# Substitutions in an antibody Fv against a DUF493 protein

The starting design was an antibody Fv lying across the helices and strands of its target, a DUF493 domain-containing protein from Flavobacteriia.

Target: MTNISQKSNDFYKRFEIQLKESQNWPGSYIFKFIIKNNSKDLDKLKMILSNYKGDLNVKSSDKGNYKSISFESFVISPSEVIDIYKRVSSLDNIISL

Starting design: VH: QVQLVQSGAEVKKPGASVKVSCKASGYEDTGYAINWMRQAPGQGLEWMGWIVPGLDMSTYADKFQGRVTFTLDTSISTAYMELSRLRSDDTAVYYCARNHDLIIFLGILKWGQGTLVTVSS VL: DVVMTQSPLSLPVTLGQPASISCRSSQSLNLNNQVNYVHWYLQKPGQSPQLLIYLNSLKDWGVPDRFSGSGSGTDFTLKISRVEAEDVGVYYCMQSLDLTGTFGQGTKLEIK

Backbone model:
Amino acid sequence: MTNISQKSNDFYKRFEIQLKESQNWPGSYIFKFIIKNNSKDLDKLKMILSNYKGDLNVKSSDKGNYKSISFESFVISPSEVIDIYKRVSSLDNIISL
Amino acid sequence: QVQLVQSGAEVKKPGASVKVSCKASGYEDTGYAINWMRQAPGQGLEWMGWIVPGLDMSTYADKFQGRVTFTLDTSISTAYMELSRLRSDDTAVYYCARNHDLIIFLGILKWGQGTLVTVSS
Amino acid sequence: DVVMTQSPLSLPVTLGQPASISCRSSQSLNLNNQVNYVHWYLQKPGQSPQLLIYLNSLKDWGVPDRFSGSGSGTDFTLKISRVEAEDVGVYYCMQSLDLTGTFGQGTKLEIK
């Protein structure tokens, strides 16, 4: 598992609170990730996300050499949102939005 | 914990280039954007673009496309911004800044101290 | 592409009174109801900017409770419930929805 700094832990804790207050759970959430074009990590990301129900959409950047991946998932709780971000963080070279 | 230390002030003539360095101390990190901003005297902040260490990905704001280049030397944890064909309205303080480690909701958390670049004849 | 418009650009405030700064984007910064890609920074005189509020409503570490952010979609507000002398400086909103940054023009807060 990725080693997370004190500031990262504080951010995730605050974000979980915001998610809890913003809507009822379970509920829909849209993840957005950025990855370099032709990166082998796209397949790895798809493998992680396949463990969750959702719709994946991949869009190439008009300006650059990256892909934007949107994953709309029906998520059980705010903590599951955080867990998905943490699982994806185990991949190198992926930016989570 | 992480500090971004920028190179010193520079005075340049129109038509020259400048290269500003931004060294991260106390930690190496990959997969996170390093942003570059500038601020002309008495003016607001202007975003110039970003680069992601390890991904070799760069995005430049349209205004600077073709004149700015971001590079990295990961062996010394240093990012560089080079701006070419300088003109007097490029006089500004230039900042590097990074987003949070693995949490990329794009709040810019840590800013360097700034580098004044003066372009004058 | 996204334009961020702040108002007011100059905000003289009496010490201890509330202050409110508005930021409007030319397009929605909301991906879903939970996330708005707007952030607020304070640049104190002679200093680098510092993050106050990220994702519209989350306070950064060590930011006093008197600061709060609210809004959704295209209209966002930073509030200071009781202005203190240390709050003097220029406040910027910033959007980050499309992996590009756009700052508002800045709002100079000063004690009158």

All complexes were modeled, and all binding outcomes are predictions rather than measurements. Numbering is sequential along each chain.

Heavy-chain CDR-H3 lay against target Phe11, Phe15, Tyr85 and Leu97, while CDR-H2 covered target Tyr66 and Ile95. Light-chain CDR-L2 followed the target helix carrying Arg14 and Gln18, and CDR-L1 reached target Gln23, Tyr29 and Ile30. Each trial modified the best design so far, the incumbent.

## Trial 1: heavy-chain Phe105Ile/light-chain Trp61Lys

Heavy-chain Phe105 sat among target Phe11, Phe15, Tyr85 and Leu97; light-chain Trp61 touched target Asp10. When both substitutions were introduced, predicted binding held roughly steady, and the starting design stayed.

Ile105 met target Ile95, and Lys61 had no lasting partner. A new salt bridge from heavy-chain Asp56 to target Lys36 may have offset the lost aromatic packing.

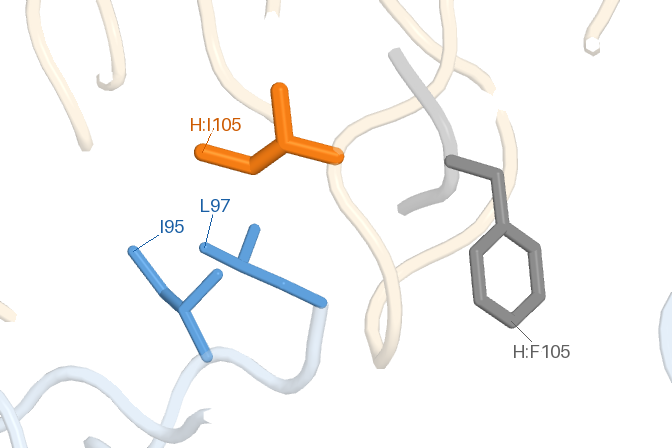
Heavy-chain Phe105Ile (old side chain gray, new orange) near target Ile95 and Leu97 (blue), with the old binder superposed on the new pose. In every panel, a dashed line is a polar contact in that particular model; the text goes by what most predictions agree on, which may be fewer bonds.

## Trial 2: heavy-chain Met57Phe/Phe105Val

Heavy-chain Met57 rested on target Lys36 and Tyr66, and heavy-chain Phe105 in the target's aromatic cluster. Predicted binding after these substitutions was worse than the incumbent's.

The variant could not be placed reliably, so contacts offered no explanation.

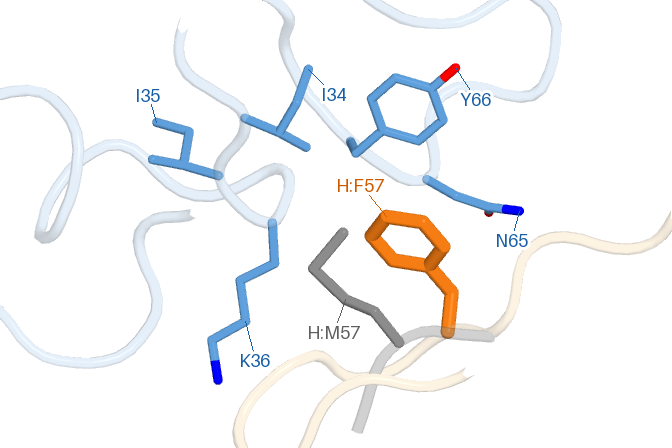
Heavy-chain Met57Phe with target Ile34, Lys36 and Tyr66.

## Trial 3: heavy-chain His100Tyr/light-chain Gln34Val

Heavy-chain His100 touched target Lys7; light-chain Gln34 lay against target Ser22 and Gln23. Once both were replaced, predicted affinity was far higher, and this variant became the incumbent.

Val34 nestled among target Leu19, Gln23, Trp25 and Tyr29, a largely nonpolar patch that probably suited valine better than an amide. Tyr100 made no persistent contact, but CDR-H3 rearranged, and the heavy-chain Ile103 backbone gained a hydrogen bond to target Tyr12. Either substitution could have driven the gain.

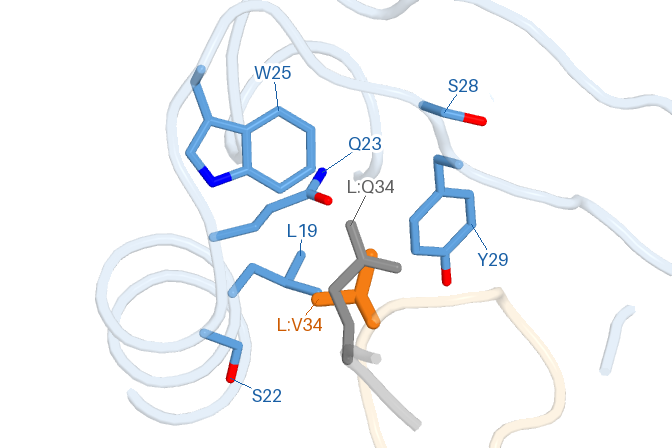
Light-chain Gln34Val with target Leu19, Gln23, Trp25 and Tyr29.

## Trial 4: heavy-chain Met57Tyr/light-chain Val35Thr

Heavy-chain Met57 now touched target Tyr66, and light-chain Val35 target Gln18. In this variant, the modeled interaction was greatly weakened.

Tyr57 added target Asn65, while Thr35 only grazed target Phe15 and Tyr29. Threonine's hydroxyl may have suited those rings poorly, though CDR-H3 also lost contacts with target Tyr12.

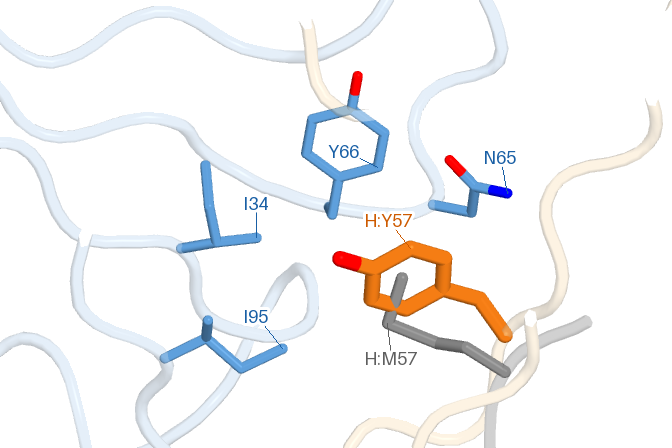
Heavy-chain Met57Tyr with target Asn65 and Tyr66.

## Trial 5: heavy-chain Leu102Lys/light-chain Tyr54Asp

Heavy-chain Leu102 touched target Ser8 and shared target Phe11 with light-chain Tyr54. The substitutions sharply reduced predicted affinity.

The Fv shifted, with Lys102 hydrogen-bonding to the target Ser89 backbone and Asp54 scarcely reaching target Phe11. Charged groups were probably poor cover for that ring.

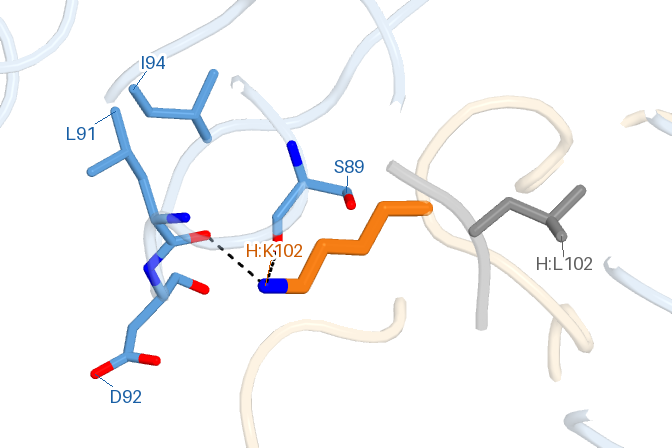
Heavy-chain Leu102Lys near target Ser89 and Asp92, with the old binder superposed on the new pose.

## Trial 6: heavy-chain Met57Phe/Leu102Val

Heavy-chain Met57 contacted target Tyr66, and heavy-chain Leu102 target Ser8 and Phe11. When the pair entered the incumbent, predicted binding declined.

In a shifted pose, Phe57 kept target Tyr66, while Val102 formed a backbone hydrogen bond with target Ser96. Valine may have been unable to reproduce leucine's fit against the helix.

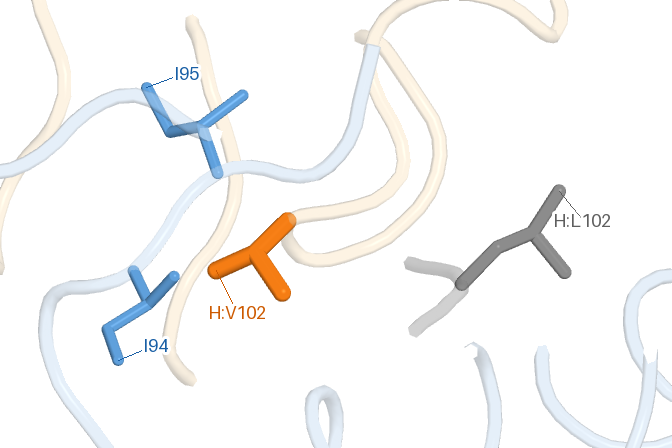
Heavy-chain Leu102Val near target Ile94 and Ile95, with the old binder superposed on the new pose.

## Trial 7: heavy-chain Ile103Ala/light-chain Leu58Ser

Heavy-chain Ile103 contacted target Tyr12, Tyr85, Lys86 and Ser89; light-chain Leu58 lay along target Arg14 and Gln18. Computed binding after these substitutions was far worse than the incumbent's.

Ala103 held no steady contact, and Ser58 hydrogen-bonded to target Gln18. That bond apparently could not repay the nonpolar surface removed.

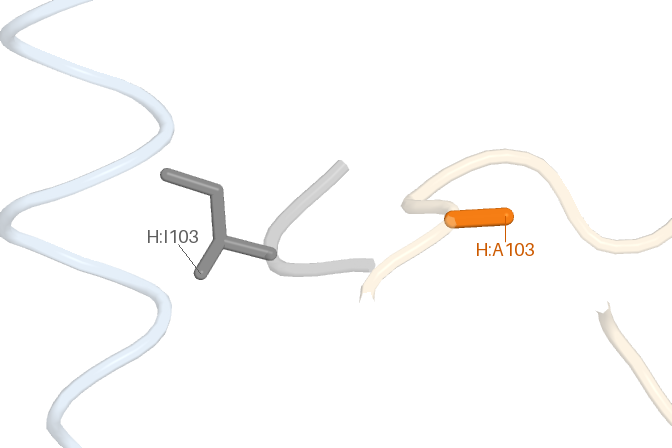
Heavy-chain Ile103Ala, with the old binder superposed on the new pose and no target residue near enough to draw.

## Trial 8: heavy-chain Ile108Leu/light-chain Leu58Phe

Heavy-chain Ile108 had no stable target partner; light-chain Leu58 touched target Arg14 and Gln18. With both substitutions in place, expected affinity was much lower.

Leu108 remained unengaged, while Phe58 added target Phe11 and Phe15. However, the pose moved and CDR-H3 lost contacts with target Ser8, Tyr12 and Tyr85. The larger ring may have gained its packing at that loop's expense.

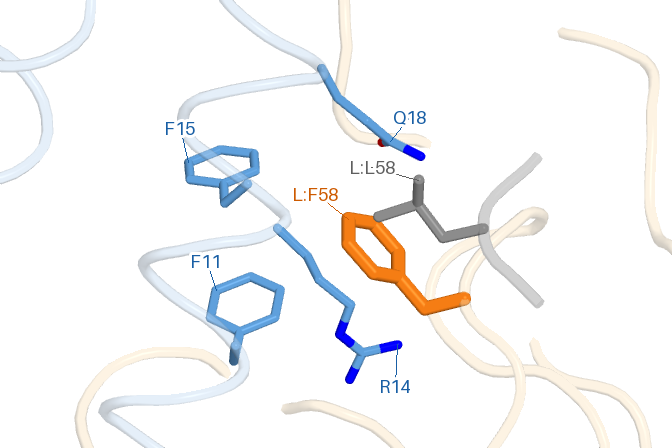
Light-chain Leu58Phe with target Phe11, Arg14, Phe15 and Gln18.

## Trial 9: light-chain Leu55Asn/Leu99Tyr

Light-chain Leu55 covered target Phe15, its backbone hydrogen-bonded to target Gln18; light-chain Leu99 touched target Ile34 and Tyr66. In this variant, the predicted interaction was much weaker.

Asn55 bonded to target Gln18 but left Phe15, and Tyr99 exchanged target Tyr66 for Leu97 as the Fv moved. Losing leucine's nonpolar fit at either site could account for the decline.

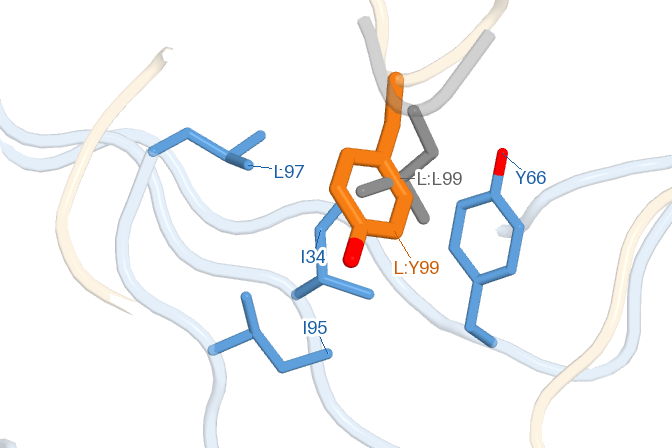
Light-chain Leu99Tyr with target Ile34, Tyr66 and Leu97.

## Trial 10: heavy-chain Ile104Pro/light-chain Asn32Gly

Heavy-chain Ile104 touched target Phe15 and Tyr85; light-chain Asn32 hydrogen-bonded to target Tyr29 and, backbone to backbone, Ile30. The substitutions reduced predicted affinity.

Pro104 met target Phe11, Tyr12 and Tyr85, but Gly32 merely brushed target Ile30. The lost hydrogen bonds and glycine's flexibility plausibly loosened CDR-L1.

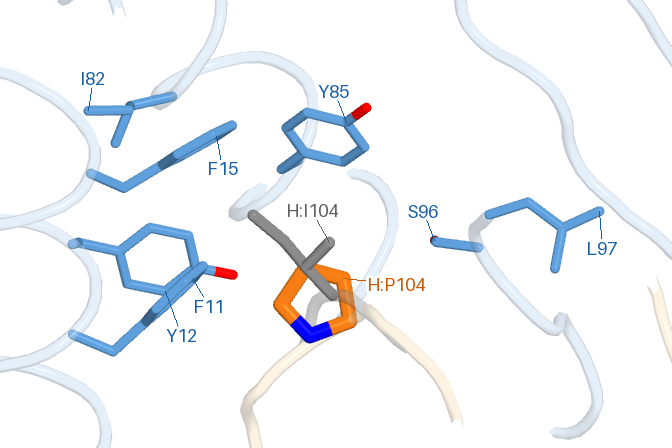
Heavy-chain Ile104Pro with target Phe11, Tyr12, Phe15 and Tyr85.

## Trial 11: heavy-chain Ile103Leu/light-chain Asn33His

Heavy-chain Ile103 bridged target Tyr12 and the Tyr85 region; light-chain Asn33 touched target Ile30. When both were substituted, modeled binding declined.

Leu103 only skimmed target Ser96, and His33 had no lasting contact. Since leucine matches isoleucine in size, any cost at heavy-chain 103 probably came from shape.

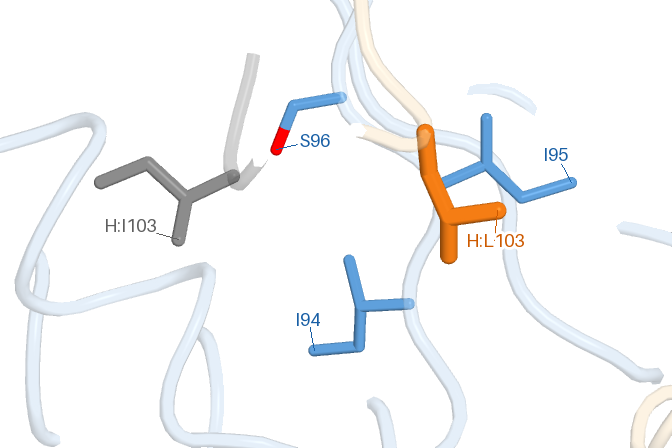
Heavy-chain Ile103Leu near target Ile95 and Ser96, with the old binder superposed on the new pose.

## Trial 12: heavy-chain Leu102Ile/light-chain Asp60Arg

Heavy-chain Leu102 lay on target Ser8 and Phe11; light-chain Asp60 grazed target Arg14. Predicted binding after these substitutions was far below the incumbent's.

Ile102 disengaged, and Arg60 remained at the edge of target Arg14. Branching nearer the backbone may have hindered Ile102, as with valine, and the two arginines may have repelled each other.

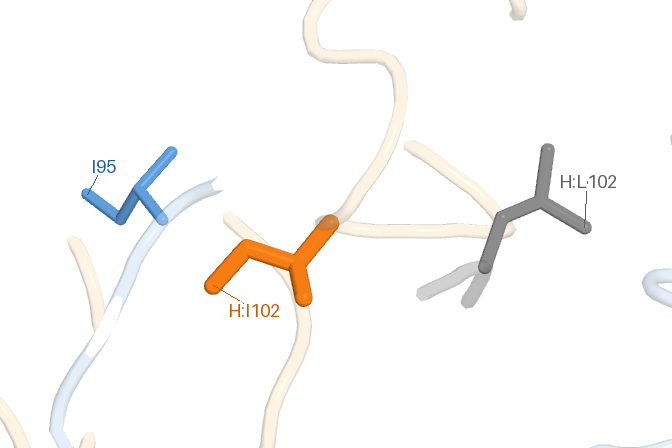
Heavy-chain Leu102Ile near target Ile95, with the old binder superposed on the new pose.

## Trial 13: light-chain Val35Ile/Leu58Asn

Light-chain Val35 and Leu58 both touched target Gln18, the leucine also reaching target Arg14. Once both were changed, computed affinity was far lower.

Ile35 met target Phe15, Asn58 made only glancing contacts, and the pose shifted. As with serine, a small polar residue at light-chain 58 probably supported the helix poorly.

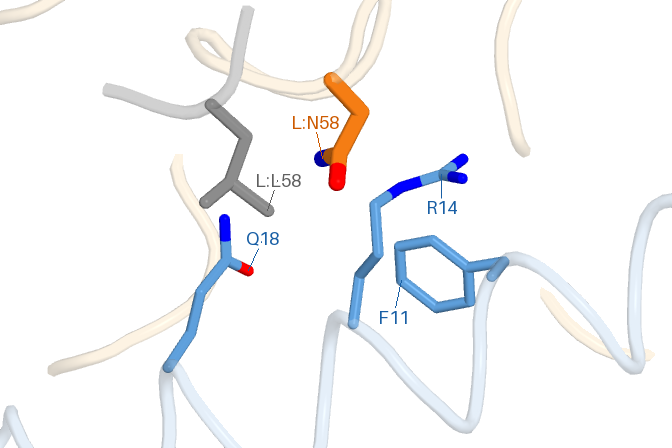
Light-chain Leu58Asn with target Phe11, Arg14 and Gln18.

## Trial 14: heavy-chain Ile103Phe/light-chain Leu58Met

Heavy-chain Ile103 sat against target Tyr12, Tyr85, Lys86 and Ser89, and light-chain Leu58 against target Arg14 and Gln18. In this variant, the predicted interaction was weakened.

Phe103 reached target Phe11, Tyr12, Tyr85 and Ser96, and Met58 added target Phe15. Heavy-chain Leu102, however, lost target Ser8 and Phe11, perhaps crowded out by the new ring.

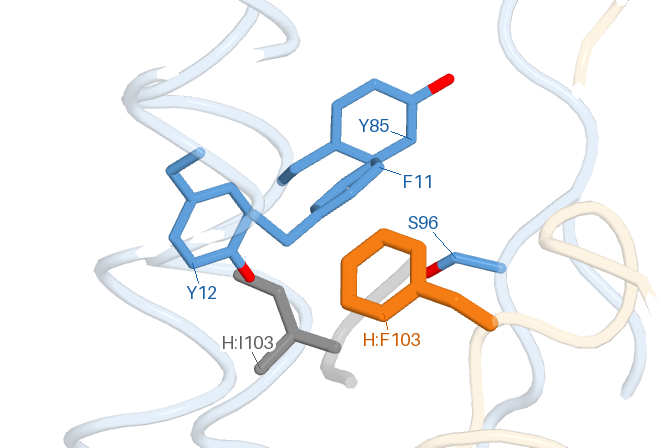
Heavy-chain Ile103Phe with target Phe11, Tyr12, Tyr85 and Ser96.

## Trial 15: heavy-chain Gly54Leu/Ile103Pro

Heavy-chain Gly54 hardly reached target Asn93; heavy-chain Ile103 packed around target Tyr85 and hydrogen-bonded to target Tyr12. The substitutions enhanced predicted affinity and were kept.

Leu54 covered target Asn93 and Ile95, and neighboring heavy-chain Leu55 gained target Ile34 and Tyr66. Pro103 lay against target Ser8, Phe11 and Tyr12 without the hydrogen bond, so that bond, lost in many weaker variants, was apparently dispensable. Leucine may have filled empty space and proline stiffened CDR-H3, but neither was tested alone.

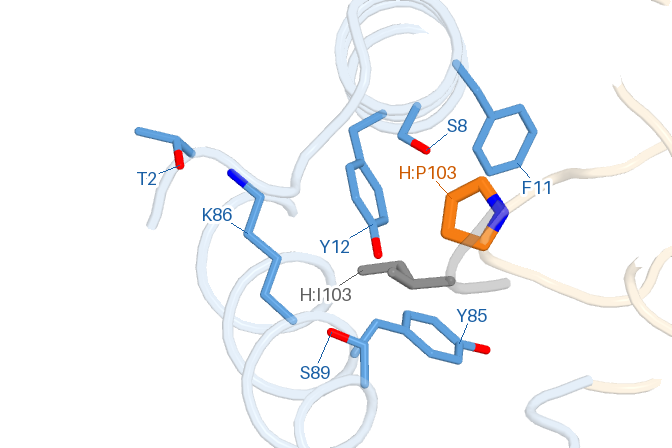
Heavy-chain Ile103Pro with target Ser8, Phe11, Tyr12 and Tyr85.

## The resulting design

The best design carried heavy-chain Gly54Leu/His100Tyr/Ile103Pro and light-chain Gln34Val, and was predicted to bind far better than the start.

Final design: VH: QVQLVQSGAEVKKPGASVKVSCKASGYEDTGYAINWMRQAPGQGLEWMGWIVPLLDMSTYADKFQGRVTFTLDTSISTAYMELSRLRSDDTAVYYCARNYDLPIFLGILKWGQGTLVTVSS VL: DVVMTQSPLSLPVTLGQPASISCRSSQSLNLNNVVNYVHWYLQKPGQSPQLLIYLNSLKDWGVPDRFSGSGSGTDFTLKISRVEAEDVGVYYCMQSLDLTGTFGQGTKLEIK

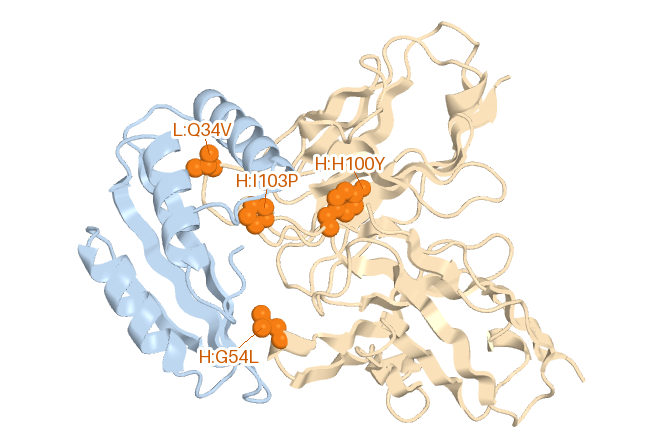
The final complex, with the target pale blue, the binder pale orange and side chains differing from the start as orange spheres.

## What this target wants

Because the substitutions came in pairs, individual preferences remain inferences. The predictions favored closely fitted nonpolar cover for target Phe11, Tyr12, Phe15 and Tyr85, supplied by heavy-chain Leu102, Pro103 and Ile104 with light-chain Tyr54 and Leu55. Around that core, they favored a small hydrophobic residue at light-chain 34 facing target Leu19 and Trp25, and leucines at heavy-chain 54 and light-chain 99 facing target Ile95 and Ile34, respectively. Light-chain Asn32 provided hydrogen bonds to target Tyr29 and Ile30.

The predictions disfavored variants with charges beside target Phe11, beta-branched residues at heavy-chain 102, alanine, leucine or phenylalanine at heavy-chain 103, or any tested replacement of light-chain Val35 or Leu58. They also argued against larger rings that gained local contacts while CDR-H3 lost part of its hold on the helix.